Researcher: The target is Protein C10 from Alexandrium catenella: MAAAAPPQLTKDQAKECLTTAVALFEKAENKQKLSDIVAECNKVEDPMQQQMLKMTKLIPEASSMLGSELEKYGFTKDSLMMGMMQVNMLSMGDDEMQAQCKRVMSFLSGNFDA

The starting antibody Fv, numbered sequentially along each chain: VH: QVQLQESGPGLVKPSETLSLTCTVSGGSYTKGWIILGWIRQPPGKGLEWIGSILFSGLPAYNPSLKSRVTISVDTSKNQFSLKMNSMTAADTAVYYCARRVFHFKLSEDLFRQHDEFYWGQGTLVTVSS VL: QSALTQPPSVSGAPGQRVAISCTGSSANDGLLILRHWYQQLPRTAPKLLIYGGNKKASGVPDRFSGSQSGTSASLVITGLQPEDEADYFCQSSDLFTVTPVFGTGTKVTVL

A model of the two together, with the target as the first chain:
Amino acid sequence: MAAAAPPQLTKDQAKECLTTAVALFEKAENKQKLSDIVAECNKVEDPMQQQMLKMTKLIPEASSMLGSELEKYGFTKDSLMMGMMQVNMLSMGDDEMQAQCKRVMSFLSGNFDA
Amino acid sequence: QVQLQESGPGLVKPSETLSLTCTVSGGSYTKGWIILGWIRQPPGKGLEWIGSILFSGLPAYNPSLKSRVTISVDTSKNQFSLKMNSMTAADTAVYYCARRVFHFKLSEDLFRQHDEFYWGQGTLVTVSS
Amino acid sequence: QSALTQPPSVSGAPGQRVAISCTGSSANDGLLILRHWYQQLPRTAPKLLIYGGNKKASGVPDRFSGSQSGTSASLVITGLQPEDEADYFCQSSDLFTVTPVFGTGTKVTVL
């Protein structure tokens, strides 16, 4: 099956996506799942291997948390990351959206306290 | 196999508009995974990102240049363009177009998808009376 | 946009090891920020050397290696050769943005 082209978002839809994503990642059960993955990755001593392991474990889990909520915008699991790229591009020049993007990136980086 | 070629004038008068076109040939152009960009390098100096555009037409610009820059894509001609207003001597540089194909899948090595980044040969643009 | 900091120049004799640092600001810290390295020979376009922090591009000799940790990345050339004399630029990229940030550049001189 060929991958579908990602849907094109408006700025208002991008704001909705960001608000939804932040709310989902801020739920205690979701934070705990991501934190548990980070703790397991942190057992790897080599910093580069640790970083790569976090990327391969955190991003799929975070995408799973987002998937059903963002399907209404036409995203699939395969197109979700290109959608995040659109959101980042639409956020340029908007301080509130940029703060939300930074919060999402913190979760995807394994940083939950910012 | 992907090739990029910049075209446009090599000389622009101060206060006038630079207009460059990049023609992309070879490779796959499927879907909205392609990121096209413009980067410049003043002689003897470093690289400065000007802006990028998704295949879909959504652009992003360097904030320091945003007020004077427009990037657009013409998918029917496999071309994308740069327009930069109000040129000054400080804008003299080699201008490069670049193409990156973003194939992101959750179950694959994420950063492997970034190694399809291609540069054009560059075109010198001089701003002089 | 803040440039990534690199030393302006490094030098070494043939056969020696040189290292080039590339340091970002705290605003660009994070797991998802990868460093890439380009070699630029005189009067040519930059050529990708290292991507994703430590992966070699096709055709790049084994003497080139990259690493990154936190806000810092390093390019190492072991067994320096005369043809390695060039400018070297690091670049950061975020997996989710199209906004590259380039380093200030380092001239490598082979003595």

Modeller: Every structure and every change in binding here is computed, not measured.

Researcher: What happens with heavy-chain L58P+F102L and light-chain L31G?

Modeller: Heavy-chain Leu58 rests on target Gln86, Met89 and Leu90, and Phe102 on target Met82 and Met85. Light-chain Leu31 touches target Ser109 and makes a backbone hydrogen bond to Gln51. The mutant ranks worse, so the start remains the incumbent. Leu102 keeps its partners and Gly31 its hydrogen bond, but target Gln86 and Ser109 lose these neighbours, suggesting thinner packing.

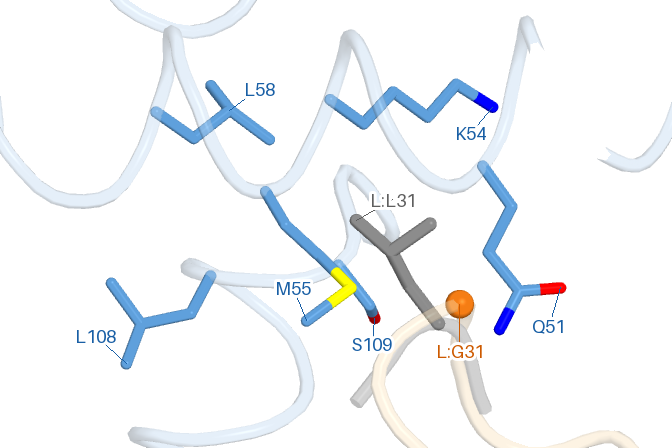
Light-chain L31G near target Gln51 and Ser109, with the old side chain gray, the new one orange and target residues blue. Throughout, dashed lines are the polar contacts of just the one model drawn; only those that persist from model to model count as bonds in the text.

Researcher: And heavy-chain L58W with light-chain L31H, replacing those same leucines?

Modeller: That ranks far lower. No reliable pose emerges, so crowding by the larger rings is only a guess.

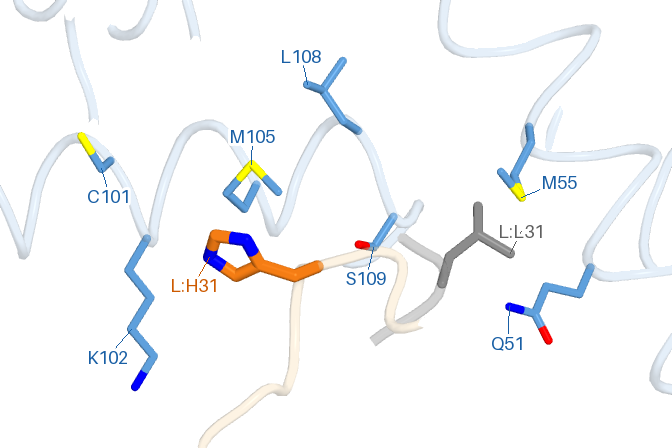
Light-chain L31H laid onto the earlier pose, near target Gln51, Met105 and Ser109.

Researcher: How about heavy-chain L110V and light-chain N54V?

Modeller: Heavy-chain Leu110 lies against target Met55 and Ile59, while light-chain Asn54 grazes target Met48. The pair is predicted to be harmless, and the incumbent stays. Val110 moves to target Met52 and Thr56, and Val54 settles on Met48, perhaps offsetting packing lost elsewhere.

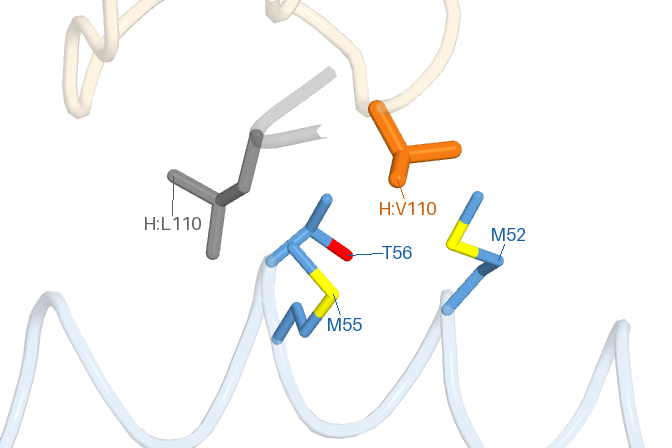
Heavy-chain L110V near target Met52, Met55 and Thr56, with the old binder laid onto the new pose.

Researcher: What of heavy-chain F102E+F111L with light-chain G53F?

Modeller: Heavy-chain Phe102 covers target Met82 and Met85, and Phe111 meets target Met52. Light-chain Gly53, in CDR-L2, hardly reaches target Met48. This mutant ranks better and becomes the incumbent. Glu102 retains only Met85 and Leu111 has no stable contact, but Phe53 spans Met48 and Met52. Heavy-chain Ser56 also gains a hydrogen bond to target Gln8. Flexible, nonpolar methionines mould well around aromatic rings, so Phe53 is a plausible contributor, though no substitution is isolated.

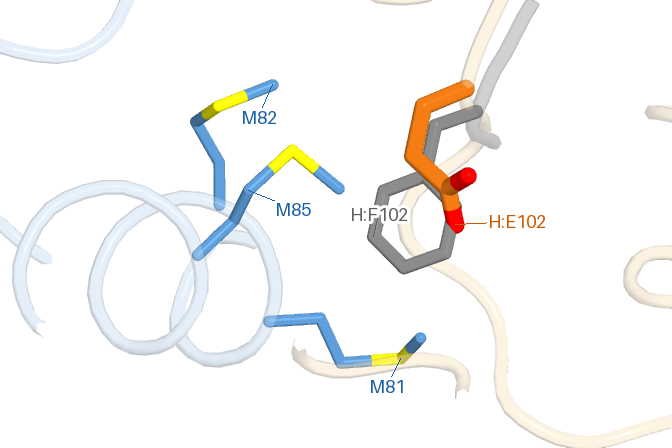
Heavy-chain F102E beside target Met81, Met82 and Met85.

Researcher: On that background, what about heavy-chain L58N+L110I and light-chain F53L?

Modeller: Heavy-chain Leu58 now touches target Gln8, Gln86, Met89 and Leu90, and Leu110 touches target Met55. Light-chain Phe53 covers the methionines just mentioned. Predicted binding is far weaker. Ile110 and Leu53 keep their partners and add others, whereas Asn58 only skims its patch. A short polar amide probably suits that largely nonpolar surface poorly.

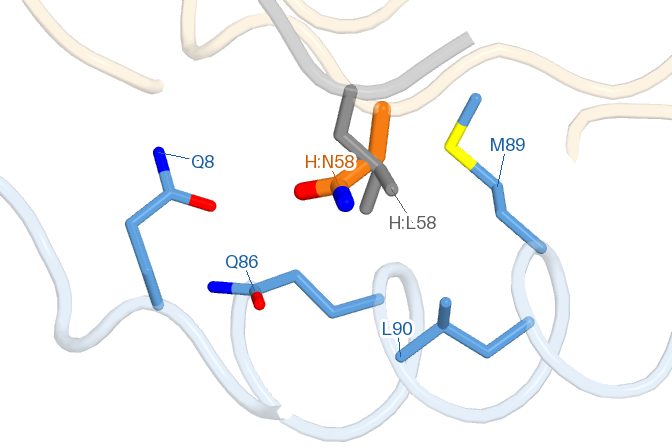
Heavy-chain L58N near target Gln8, Gln86, Met89 and Leu90.

Researcher: Take heavy-chain L54M+L58F with light-chain F53P.

Modeller: Besides those Leu58 and Phe53 contacts, this involves heavy-chain Leu54, which sits on target Met89. The mutant ranks lower. Met54 adds target Met82 and Met85, and Phe58 keeps the leucine's partners, but Pro53 loses target Met52. That loss may matter, as may a poorer fit in CDR-H2.

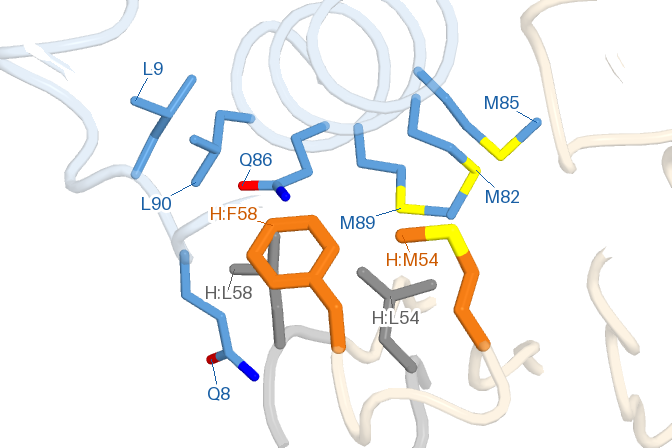
Heavy-chain L54M+L58F near target Met82, Met85, Gln86, Met89 and Leu90.

Researcher: How does heavy-chain I35M fare with light-chain D29S+D94E?

Modeller: Heavy-chain Ile35 contacts target Met85. Light-chain Asp29 has a backbone hydrogen bond to target Ser109, and Asp94 has no lasting partner. The ranking is essentially unchanged, and the incumbent stands. Met35 adds target Met89, Ser29 touches target Met105, and Glu94 remains unengaged. Added packing may balance lost hydrogen bonds, including the one to target Gln8.

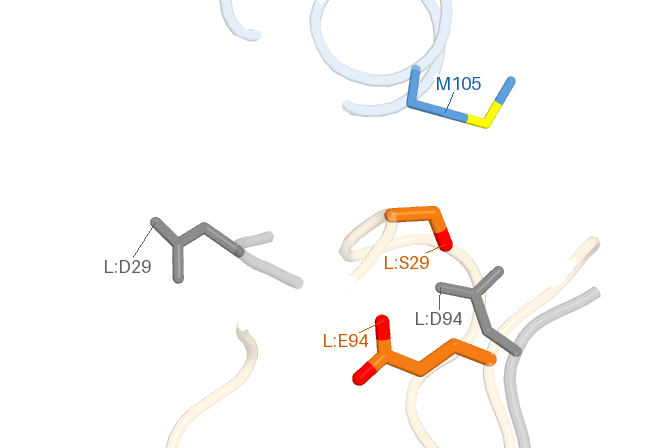
Light-chain D29S+D94E with target Met105, the old binder laid onto the new pose.

Researcher: And heavy-chain H103I+K105T with light-chain F53D?

Modeller: Neither heavy-chain residue holds the target steadily, while light-chain Phe53 lies over target Met48 and Met52. The combination is predicted to be harmful. Ile103 and Thr105 stay unengaged, and Asp53 merely brushes Met48. A small charged group is likely a poor cover for methionines, although the heavy-chain changes could also alter the loop.

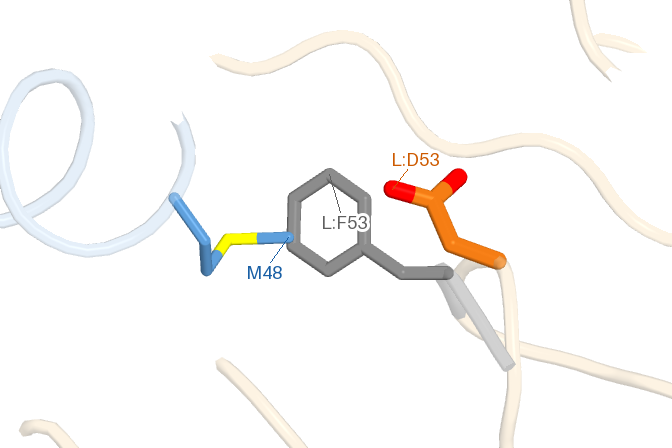
Light-chain F53D near target Met48, with the old binder laid onto the new pose.

Researcher: What does heavy-chain S56T+Y61E do?

Modeller: Heavy-chain Ser56 hydrogen-bonds to target Gln8, and Tyr61 is at the edge of target Met92. The mutant is predicted to bind more tightly, and both substitutions join the incumbent. Thr56 makes a backbone hydrogen bond to Gln8, Glu61 stays peripheral, and heavy-chain Trp33 gains target Gln86. Threonine's branching may steady the loop, but these small contact changes don't settle the cause.

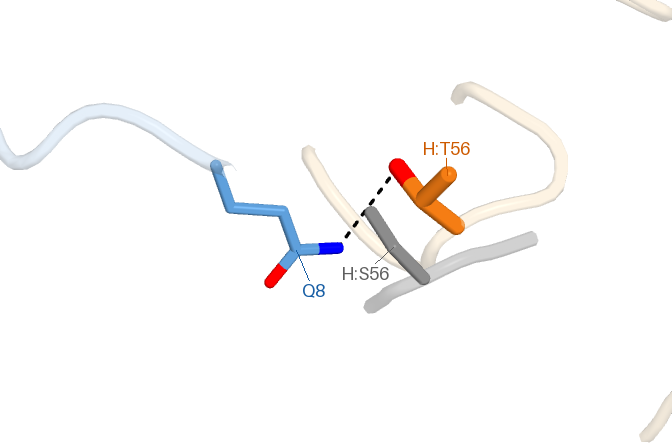
Heavy-chain S56T beside target Gln8.

Researcher: Then light-chain L31A+L32F?

Modeller: In this incumbent, light-chain Leu31 nestles against target Ile59 and Leu108, while Leu32 skims target Met48, Gln51, Met52 and Met55. The pair ranks worse. Ala31 touches target Met105 instead, and Phe32 takes over Ile59 and Leu108 alongside Lys54 and Met55. Light-chain Leu34 loses target Met48, so the rearranged loop may fit less well overall.

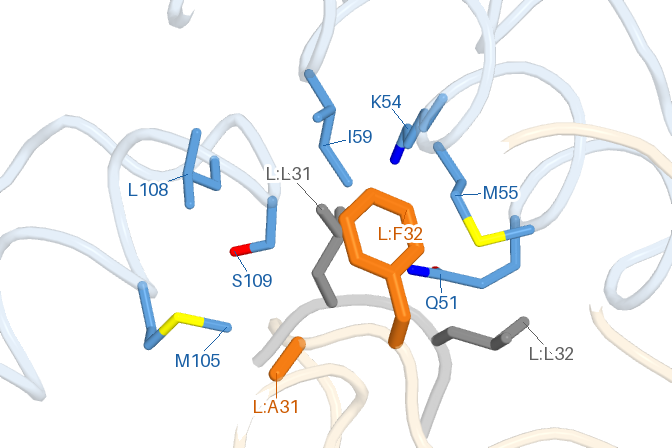
Light-chain L31A+L32F near target Lys54, Met55, Ile59, Met105 and Leu108.

Researcher: Suppose light-chain L32F comes with heavy-chain W33A instead.

Modeller: Heavy-chain Trp33 lies on target Pro6, Met82 and Gln86, and light-chain Leu32 makes those glancing contacts. This one ranks about level, leaving the incumbent in place. Ala33 keeps only Met82, while Phe32 engages target Met48, Gln51, Met52 and Met55 more fully. Either the effects cancel or both are small.

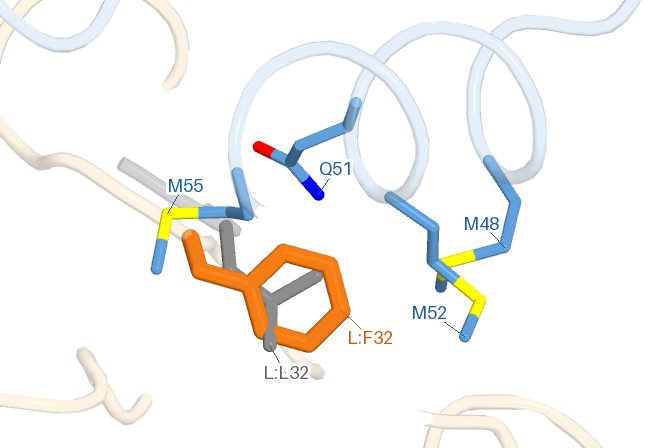
Light-chain L32F beside target Met48, Gln51, Met52 and Met55.

Researcher: What about light-chain L32Y+T97S?

Modeller: Like Leu32, light-chain Thr97 makes only faint contact, in its case with target Asn88. Weaker binding is predicted. Ser97 stays marginal, while Tyr32 meets target Met55, Ile59, Met105 and Leu108, hydrogen-bonding to the last one's backbone. However, light-chain Leu31 loses Ile59 and Leu108, and Ile33 loses its hydrogen bond to target Gln51. Displacing those neighbours may cost more than the ring gains.

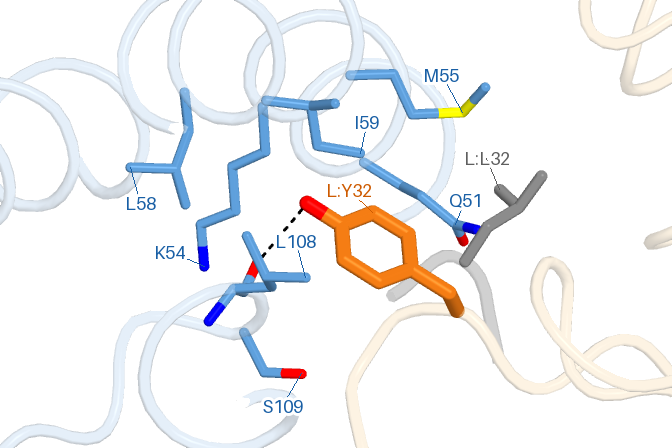
Light-chain L32Y near target Gln51, Met55, Ile59 and Leu108.

Researcher: And heavy-chain T56I+L58I?

Modeller: Heavy-chain Thr56 supplies the backbone hydrogen bond to target Gln8, and Leu58 covers target Gln86, Met89 and Leu90. The mutant ranks lower. Both isoleucines touch Gln8, but the hydrogen bond disappears and Ile58 lets go of Met89. Side-chain shape seems to matter here beyond being nonpolar.

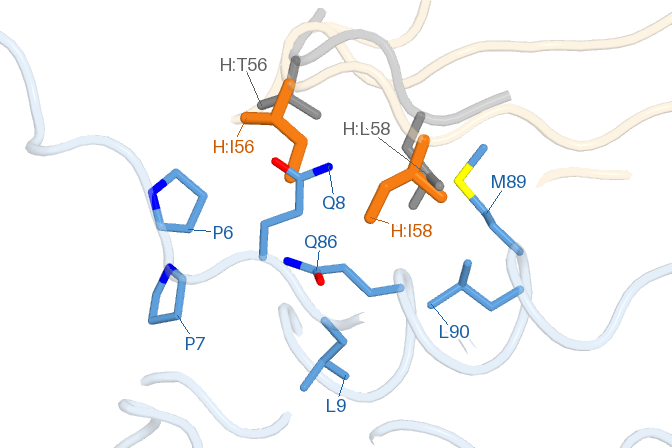
Heavy-chain T56I+L58I near target Gln8, Gln86, Met89 and Leu90.

Researcher: Consider heavy-chain T56H with light-chain L32K, replacing that hydrogen-bonding threonine and the loosely seated leucine.

Modeller: It is predicted to bind far more weakly. His56 scarcely reaches target Gln8, Lys32 finds no stable partner, and heavy-chain Glu102 and Leu106 shed contacts. The lost hydrogen bond and a charge near the methionines could both contribute.

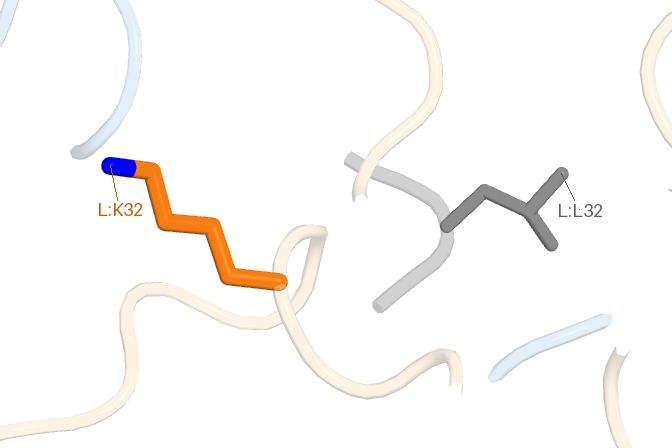
Light-chain L32K, with the old binder laid onto the new pose and no target residue close enough to draw.

Researcher: How about heavy-chain L54F and light-chain I33L?

Modeller: Heavy-chain Leu54 rests on target Met89, and light-chain Ile33 has the backbone hydrogen bond to target Gln51. Together they rank far worse. Phe54 adds target Met82, but Leu33 disengages, and light-chain Leu31 and Leu34 lose target Ile59 and Met48, respectively. Even an isomer may reshape CDR-L1, though the added heavy-chain bulk could share the blame.

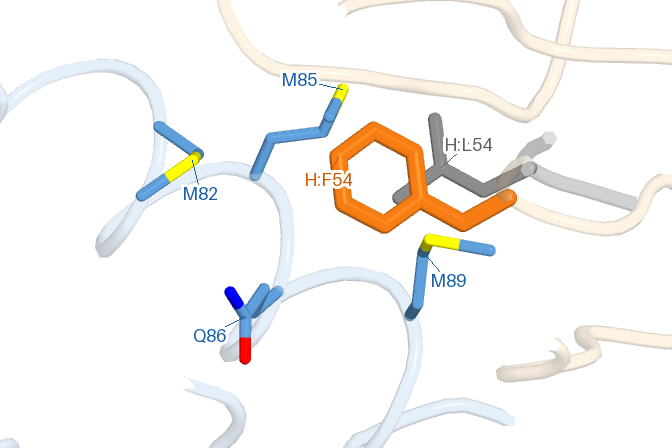
Heavy-chain L54F near target Met82, Met85, Gln86 and Met89.

Researcher: What follows from heavy-chain I53V+A60D with light-chain L32G?

Modeller: Heavy-chain Ile53 has no regular target contact, Ala60 sits against target Met89, and light-chain Leu32 touches its patch lightly. The mutant ranks much lower, and the pose shifts. Val53 and Gly32 are unengaged, Asp60 hardly meets Met89, and heavy-chain Trp49 and Pro63 leave target Met92. Charge beside methionine is a plausible cost, as is glycine loosening its loop.

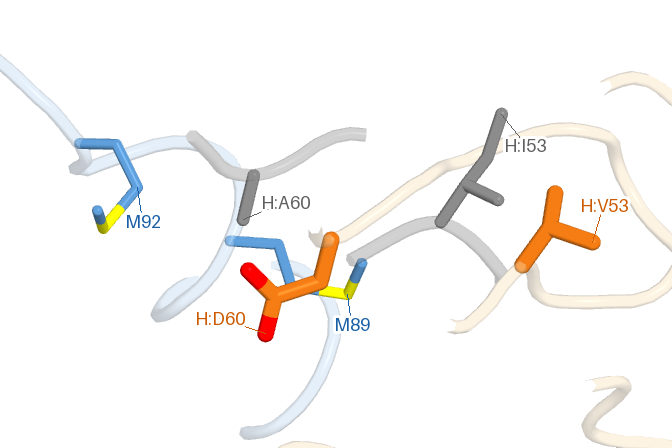
Heavy-chain I53V+A60D near target Met89 and Met92.

Researcher: And heavy-chain S52N with light-chain L31I?

Modeller: Heavy-chain Ser52 grazes target Met89, and light-chain Leu31 contacts target Ile59 and Leu108. These are predicted to be very harmful. Asn52 has no steady contact and Ile31 keeps both partners, while heavy-chain Leu106 loses target Met55 and light-chain Leu34 loses target Met48. The contacts don't readily explain so large a drop.

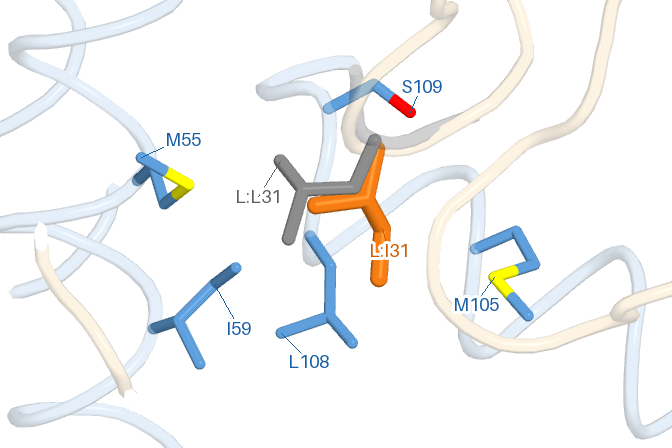
Light-chain L31I near target Met55, Ile59 and Leu108.

Researcher: Which design comes out best?

Modeller: The incumbent carrying heavy-chain S56T+Y61E+F102E+F111L and light-chain G53F. It ranks far better than the start, with moderate confidence in its predicted interface.

Its sequence: VH: QVQLQESGPGLVKPSETLSLTCTVSGGSYTKGWIILGWIRQPPGKGLEWIGSILFTGLPAENPSLKSRVTISVDTSKNQFSLKMNSMTAADTAVYYCARRVEHFKLSEDLLRQHDEFYWGQGTLVTVSS VL: QSALTQPPSVSGAPGQRVAISCTGSSANDGLLILRHWYQQLPRTAPKLLIYGFNKKASGVPDRFSGSQSGTSASLVITGLQPEDEADYFCQSSDLFTVTPVFGTGTKVTVL

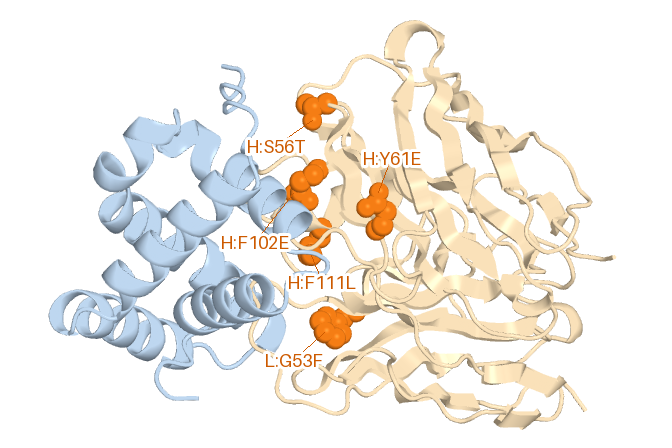
The final complex, with the target pale blue, the binder pale orange and the changed side chains as orange spheres.

Researcher: So what does this target want from a binder?

Modeller: The predictions favor well-fitted nonpolar side chains across its methionine-rich helices. Heavy-chain Leu54, Leu58 and Ala60 gather around target Met89. Heavy-chain Phe104 and Leu106, with light-chain Leu95, Phe96 and Val98, cover target Met55, Ile59, Met81 and Met85, although none of these five is varied. Light-chain Leu31 fits target Ile59 and Leu108, and an aromatic residue at light-chain 53 appears to suit target Met48.

They also favor keeping the backbone hydrogen bonds to target Gln8 and Gln51, with small, polar threonine at heavy-chain 56 and isoleucine at light-chain 33. Glutamate is accommodated at heavy-chain 61 and 102.

Avoid charge at heavy-chain 60 or light-chain 32 and 53, extra bulk at heavy-chain 54, and rings that displace light-chain Leu31. Every mutant replacing that leucine or heavy-chain Leu58 ranks lower, even with isoleucine. Because substitutions always come in combination, these preferences are inferences, but they point to preserving shape over simply adding contacts.